# Fitting a minibinder to an AlpA family regulator

A tyrosine projects from a helix of the target, an AlpA family phage regulatory protein from Pseudomonas, offering both an aromatic ring and a hydroxyl group. Facing it is a helical minibinder of 72 residues. All structures and outcomes described here are computed predictions that have not been checked by experiment.

Target sequence: MNASDWDLSRYDPAATLIRINQVMALTGIGRATVYKLMNQSESGFPQAVKLTNSNARGAPVAWVLAEVLNWNRARIATRNEVAA

Starting binder sequence: QELSIDSMLEQIKDIFYMILELDIGIEEIDPEIFEEAFEIAVEEFKGALENLSDEILDELYDKFYEEYQKLQ

Predicted starting complex, target first:
Amino acid sequence: MNASDWDLSRYDPAATLIRINQVMALTGIGRATVYKLMNQSESGFPQAVKLTNSNARGAPVAWVLAEVLNWNRARIATRNEVAA
Amino acid sequence: QELSIDSMLEQIKDIFYMILELDIGIEEIDPEIFEEAFEIAVEEFKGALENLSDEILDELYDKFYEEYQKLQ
Repeated sequence: MNASDWDLSRYDPAATLIRINQVMALTGIGRATVYKLMNQSESGFPQAVKLTNSNARGAPVAWVLAEVLNWNRARIATRNEVAA
Repeated sequence: QELSIDSMLEQIKDIFYMILELDIGIEEIDPEIFEEAFEIAVEEFKGALENLSDEILDELYDKFYEEYQKLQ
């Protein structure tokens, strides 16, 4: 195992949590827009999970990697289906 | 126009409240500080809010959080 082995080939995406900066990078959308989509139930954007072992009072949140990737795939698929 | 802006501002408040709770992790948000910081940020962006983009929303949040931290 080397320093770069945290990639998807070693981790189950359904059990991998990513933080807001990773969500932004994967989706191409900004911080407030991520939270906007979470607040819009019709968007289908994945809900965050609370991190319970934070170094601060009140843990920040993370997202399940697989759910973010599935949202991306659904967006891409909708482009093709609407155009058909 | 004014109805659309008021409804939009309430939605933005919900988003910013959510970020403070979920991203920053604040357990008890002081409503007076929240509202004052929000009003300061909105005033800076007032003209741009008529055509709110995701980019402007993100910039508005940055200003809001800056002001929120000052008022704490």

The tyrosine is target Y35, and it shares its helix with R31, A32, T33 and K36. Helices 1 and 3 of the starting binder lie against this stretch, and the end of helix 1 also reaches V61 in a target loop.

Each variant is made from, and compared with, the reference, meaning the design that leads at that point. The starting binder is the first reference, and substitutions carry forward only when a variant takes over that role.

## Helix 1 and its neighbors along the target helix

What happens when binder helix 1 takes the substitution I15E?

Result: The variant comes out behind in the prediction. Binder I15 rests against target A32 and K36, whereas the glutamate variant cannot be placed reliably. Glutamate could in principle pair with the lysine, but the cost of putting a charge in a nonpolar contact probably outweighs that.

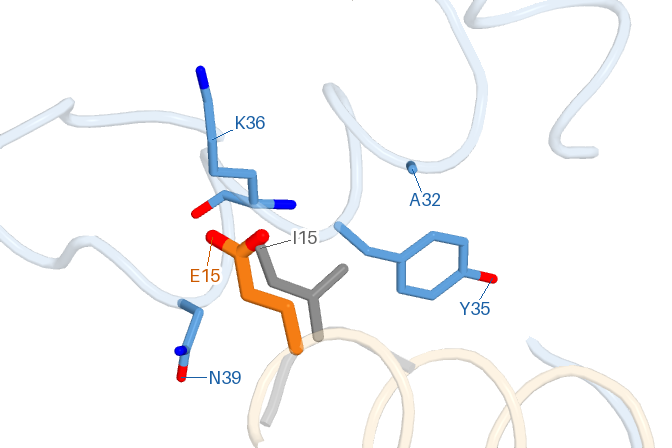
I15E is overlaid on the reference pose, with the old side chain in gray, the new one in orange and target A32, Y35, K36 and N39 in blue. Here and below, any dashes link polar atoms that lie close in one sampled model; a bond that most other predictions lack is treated as absent in the text.

How does I19L, one turn further along the helix, fare?

Result: The modelled interaction gets weaker. Binder I19 lies against target A32 and Y35, and with leucine the binding geometry is uncertain. The two side chains match in size and are both nonpolar, which suggests that shape matters here.

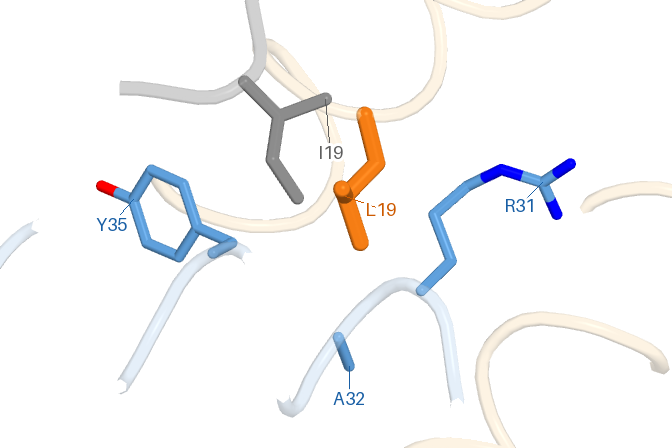
I19L is shown with target R31, A32 and Y35.

What does M18L do in the same helix?

Result: The prediction is essentially unchanged, and the reference stays. Binder M18 touches target Y35 and N39, while leucine keeps only N39. Elsewhere, binder E21 gains a salt bridge to target R57. The loss and gain may cancel, or neither may matter much.

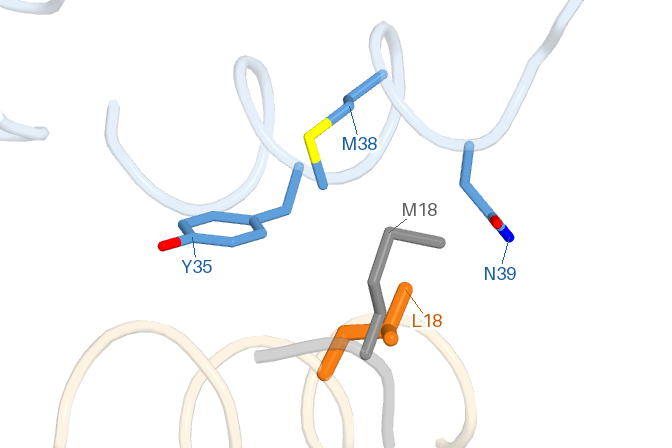
M18L appears beside target Y35, M38 and N39.

What is the effect of F16I/I19V, both in helix 1?

Result: The calculation disfavors the pair. In the reference, binder F16 only grazes target A32, while I19 sits against A32 and Y35. Both replacements are smaller and may fill the interface less well, though the variant has no dependable placement to confirm this.

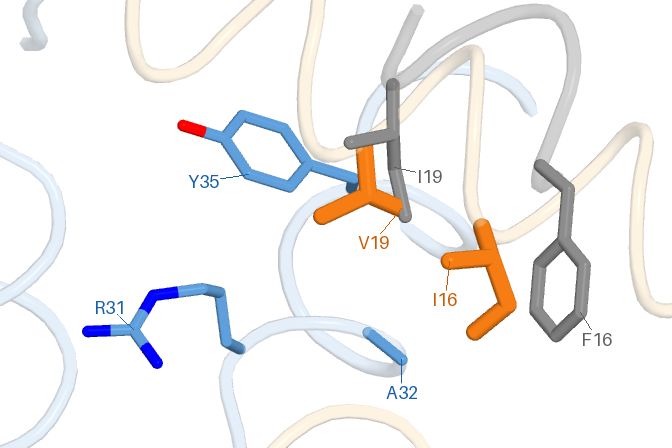
F16I/I19V is drawn with target R31, A32 and Y35.

How does the binder respond to F16L/L57P, which alters helices 1 and 3?

Result: It is much less likely to bind, by the model, and its position becomes unclear. Binder L57 normally leans on target A32 and K36, while F16 makes only glancing contact. Proline lacks the backbone NH that a helix uses for hydrogen bonding, so distortion of helix 3 is plausible, but the two substitutions are not tested apart.

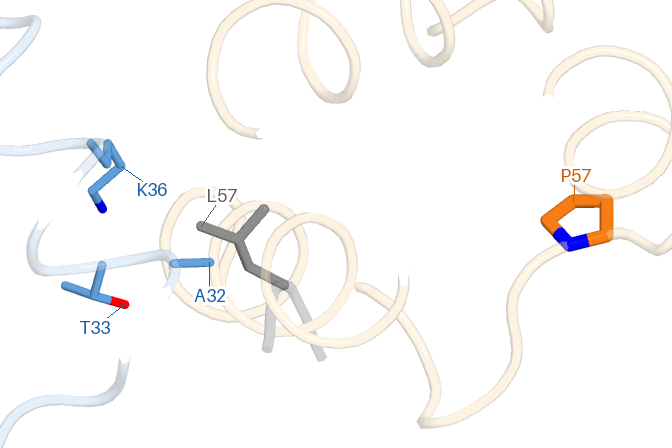
L57P is overlaid on the reference pose near target A32, T33 and K36.

What does I19V do by itself?

Result: The variant falls behind in the prediction, with no trustworthy arrangement on the target. Valine keeps isoleucine's branching but is a carbon shorter, and it may reach target A32 and Y35 less well. This substitution therefore carries a cost even without F16I.

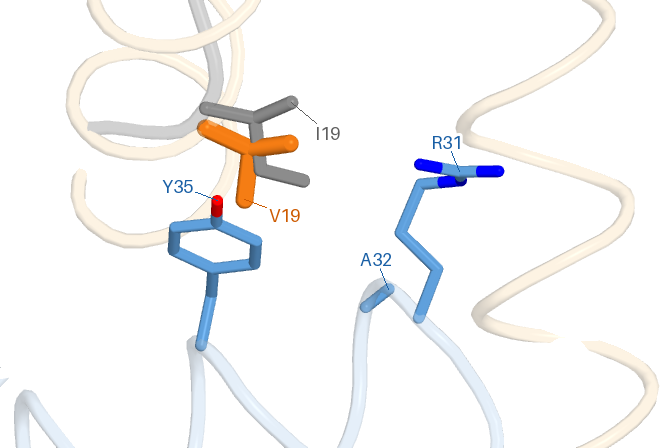
I19V is overlaid on the reference pose beside target R31, A32 and Y35.

What follows from D14G/I19A in helix 1?

Result: The modelled interaction weakens, and the new contacts cannot be read reliably. Binder D14 has no lasting contact with the target, but glycine can loosen a helix. Alanine removes most of the side chain that meets target A32 and Y35. Either change could contribute.

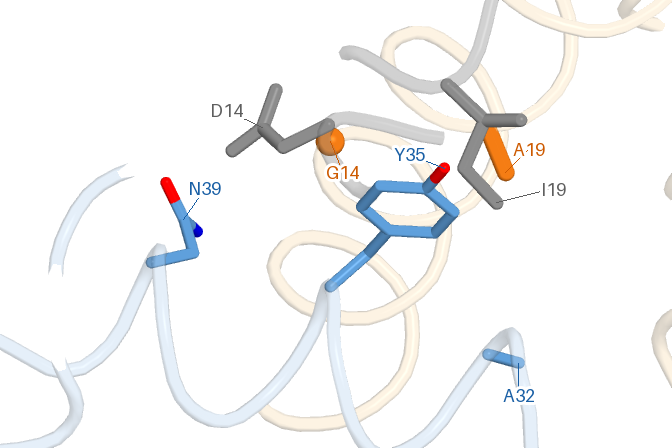
D14G/I19A is shown with target A32, Y35 and N39.

## The surface around target R31 and A32

How does D23W/G25H fare, at the end of binder helix 1 and in the following loop?

Result: This variant is disfavored by the calculation. Binder D23 forms a salt bridge with target R31 and touches Y35, while G25 brushes target R57, G58 and A59. Tryptophan removes the charge, and histidine adds bulk to a flexible turn. Both are possible causes, since the model settles on no clear complex.

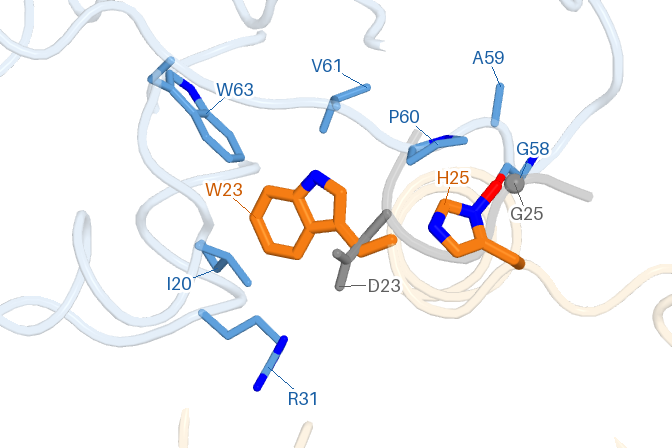
D23W/G25H is drawn with target I20, R31, W63 and the loop from G58 to V61.

What happens with D14A/D23A in helix 1?

Result: The variant comes out far behind in the prediction and has no reliable placement. Alanine at binder position 23 cannot form the salt bridge to target R31. Because D14 has no stable partner on the target, that loss is the likelier explanation, although the pair does not isolate it.

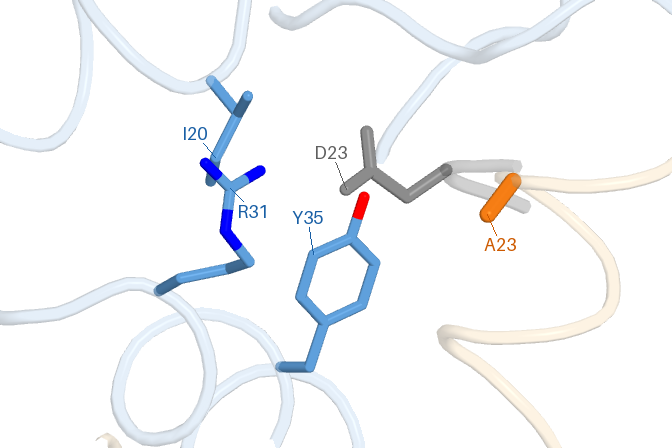
D23A is overlaid on the reference pose near target I20, R31 and Y35.

What is the effect of I15D, earlier in that helix?

Result: By the model, the variant is less likely to bind, and its geometry is unresolved. Aspartate, like glutamate before it, puts a carboxylate where isoleucine meets target A32 and K36. The two outcomes suggest that a nearby lysine is not enough to make this spot suit an acid.

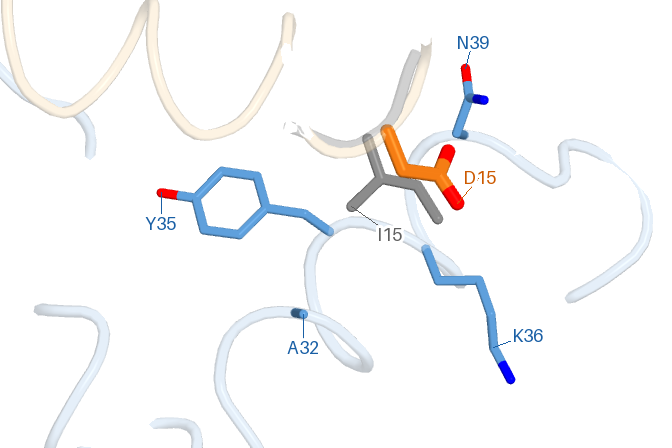
I15D is overlaid on the reference pose with target A32, Y35, K36 and N39.

What does D23E do at the end of helix 1?

Result: The modelled interaction gets much stronger, and this variant becomes the reference. Binder E23 keeps the salt bridge to target R31 and the contact with Y35. It now also lies against R31 and hydrogen bonds to Y35, while binder I15 loses touch with target A32.

Glutamate has the same charge as aspartate and one more methylene group. That extra reach probably lets it engage the arginine and the tyrosine together.

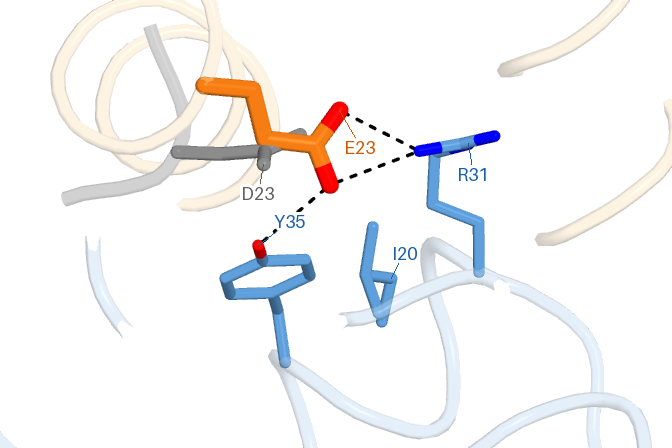
D23E is shown among target I20, R31 and Y35.

How does D58S in binder helix 3 compare with this reference?

Result: The calculation strongly disfavors it and gives no dependable complex. Binder D58 sits against target G30, hydrogen bonds to the backbone of A32 and T33, and also bonds to the T33 side chain. A carboxylate suits the exposed NH groups at the start of a helix, and the shorter, neutral serine probably cannot fill that role.

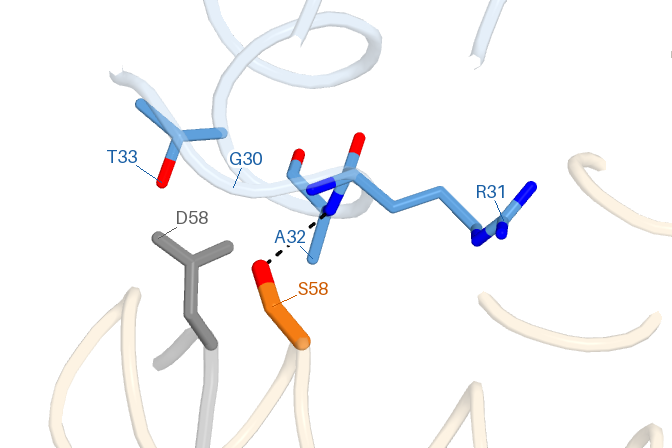
D58S appears beside target G30, R31, A32 and T33.

## Between target Y35 and the G58 loop

What comes of I19W/E21D in binder helix 1?

Result: The pair comes out ahead in the prediction and joins E23 in a new reference. Binder W19 meets target R31, A32 and Y35, as I19 does in the outgoing reference, while D21 turns a faint contact with target G58 into a closer one.

The binder also shifts. Its L22 makes a backbone hydrogen bond with target V61, as in the starting design, and its E23 gains a backbone hydrogen bond with target R19 and contact with I20. In exchange, packing is lost between binder I15 and target K36, binder M18 and target Y35, and binder E23 and target R31. The broad indole ring may encourage this new seating, but the gain belongs to the pair.

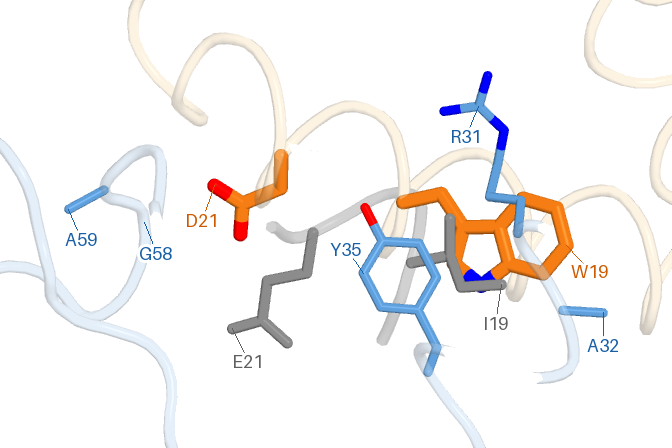
I19W/E21D is drawn with target R31, A32, Y35, G58 and A59.

What happens when those positions change again, to W19V/D21E?

Result: The modelled interaction gets much weaker, with no clear binding arrangement. Valine offers target R31, A32 and Y35 far less surface than tryptophan, and glutamate lengthens the side chain next to target G58. Since earlier references accommodate E21, suspicion falls mainly on the valine.

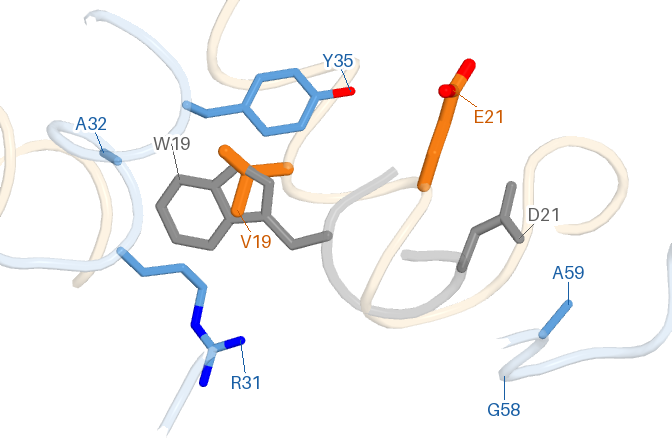
W19V/D21E is shown near target R31, A32, Y35, G58 and A59.

How does L22E/I26P fare, in helix 1 and the loop after it?

Result: The variant lands far behind in the prediction and cannot be positioned with confidence. Binder L22 nestles against target Y35 and V61 and shares a backbone hydrogen bond with V61, while I26 touches target G58. Glutamate brings charge to a nonpolar patch and proline restricts the loop, so either may be responsible.

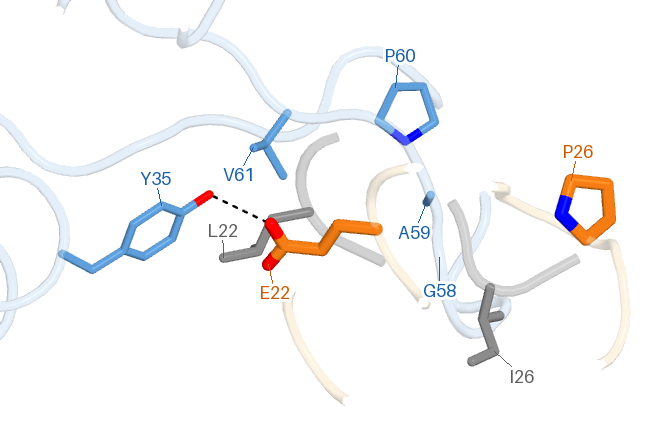
L22E/I26P appears with target Y35, G58, A59, P60 and V61.

What does the single substitution L22Q do?

Result: Binding becomes much less likely, by the model, and the variant's contacts are uncertain. Glutamine is uncharged and retains the backbone groups that bond to target V61. The penalty therefore suggests that the patch formed by target Y35 and V61 needs a nonpolar side chain such as leucine.

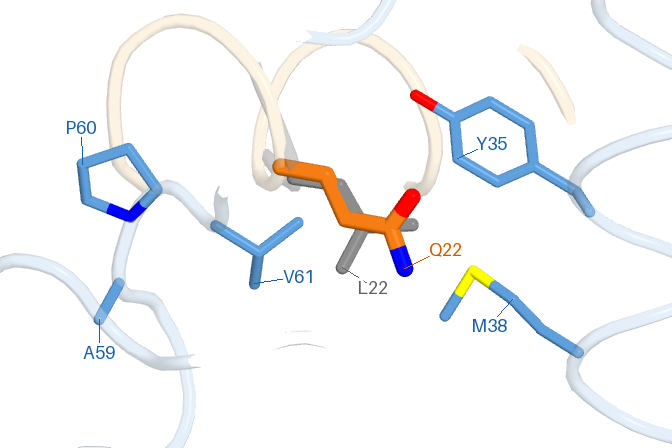
L22Q is overlaid on the reference pose among target Y35, M38, A59, P60 and V61.

What is the effect of M18Q/D21E in helix 1?

Result: The calculation favors this variant, which becomes the reference. Neither methionine nor glutamine at binder position 18 holds a persistent target contact, and either acid at 21 touches target G58. Nearby, binder L22 gains contact with target M38. That may help, but the substituted residues' own contacts do not explain the gain.

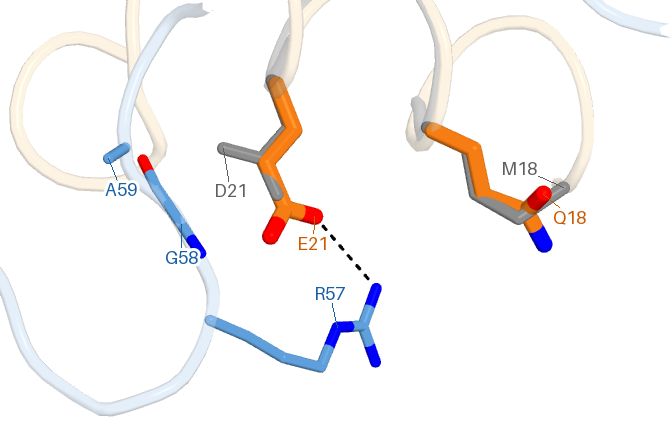
M18Q/D21E is drawn with target R57, G58 and A59.

What follows from W19V/I26A, in helix 1 and the adjoining loop?

Result: The variant comes out far behind in the prediction, with no reliable fit to the target. In the reference, binder W19 covers target R31, A32 and Y35, and I26 rests on target G58 with a hydrogen bond between their backbones. Both substitutions remove nonpolar surface. The outcome agrees with the other valine variants at position 19, though the share due to I26A is unknown.

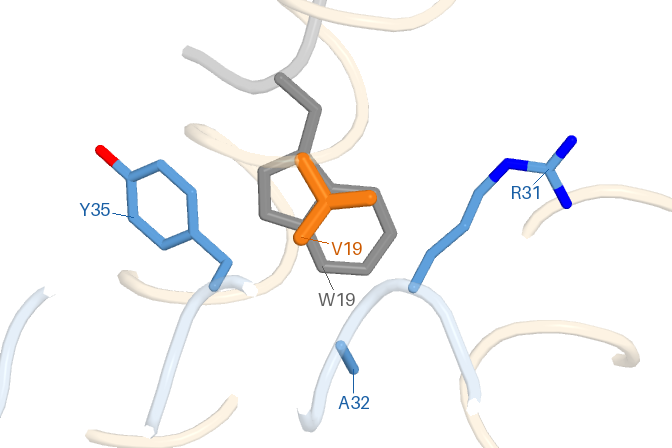
W19V is shown beside target R31, A32 and Y35.

## The whole interface

The best design overall carries M18Q/I19W/D23E, with position 21 back at its original glutamate. It comes out far ahead of the starting binder in the prediction, and its interface is modelled with confidence.

Final binder sequence: QELSIDSMLEQIKDIFYQWLELEIGIEEIDPEIFEEAFEIAVEEFKGALENLSDEILDELYDKFYEEYQKLQ

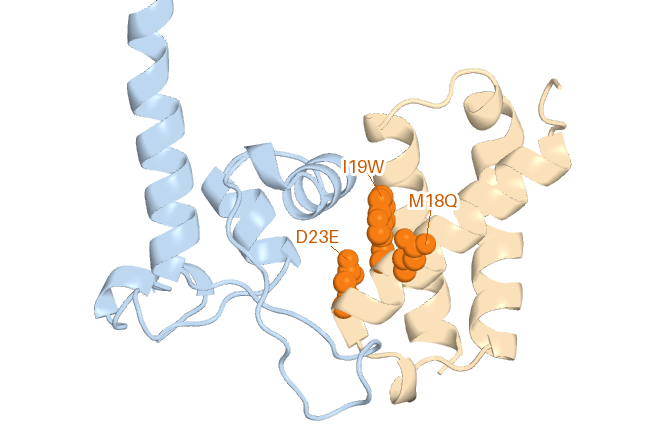
The final complex shows the target in pale blue and the binder in pale orange, with the side chains changed by M18Q/I19W/D23E as orange spheres.

## What the predictions favor against this target

Around target Y35, the predictions favor well-fitted nonpolar side chains. Binder position 22 suits leucine, which touches target Y35, M38 and V61 while its backbone bonds to V61. Position 19 carries tryptophan across target R31, A32 and Y35 in the leading designs, although it is never introduced alone. Binder E21 and I26 extend the interface to target G58.

Around target R31, they favor precisely placed acids. Glutamate at binder position 23, linking target R31 and Y35, gives the clearest gain from a single substitution. Aspartate at 58 hydrogen bonds to the backbone at the start of the target helix. Binder Y61 lies against target R31, and binder D62 and D54 form salt bridges with target R31 and K36 respectively, but no variant tests those positions.

The calculation disfavors acids at binder position 15, leucine or valine at 19, glutamine at 22 and serine at 58. Paired substitutions give less direct warnings against alanine at 19, glutamate at 22, removal of the acid at 23, and proline at 26 or 57. Position 18 appears tolerant, so there is room to vary it while keeping nonpolar bulk at 19 and 22 and carboxylates at 23 and 58.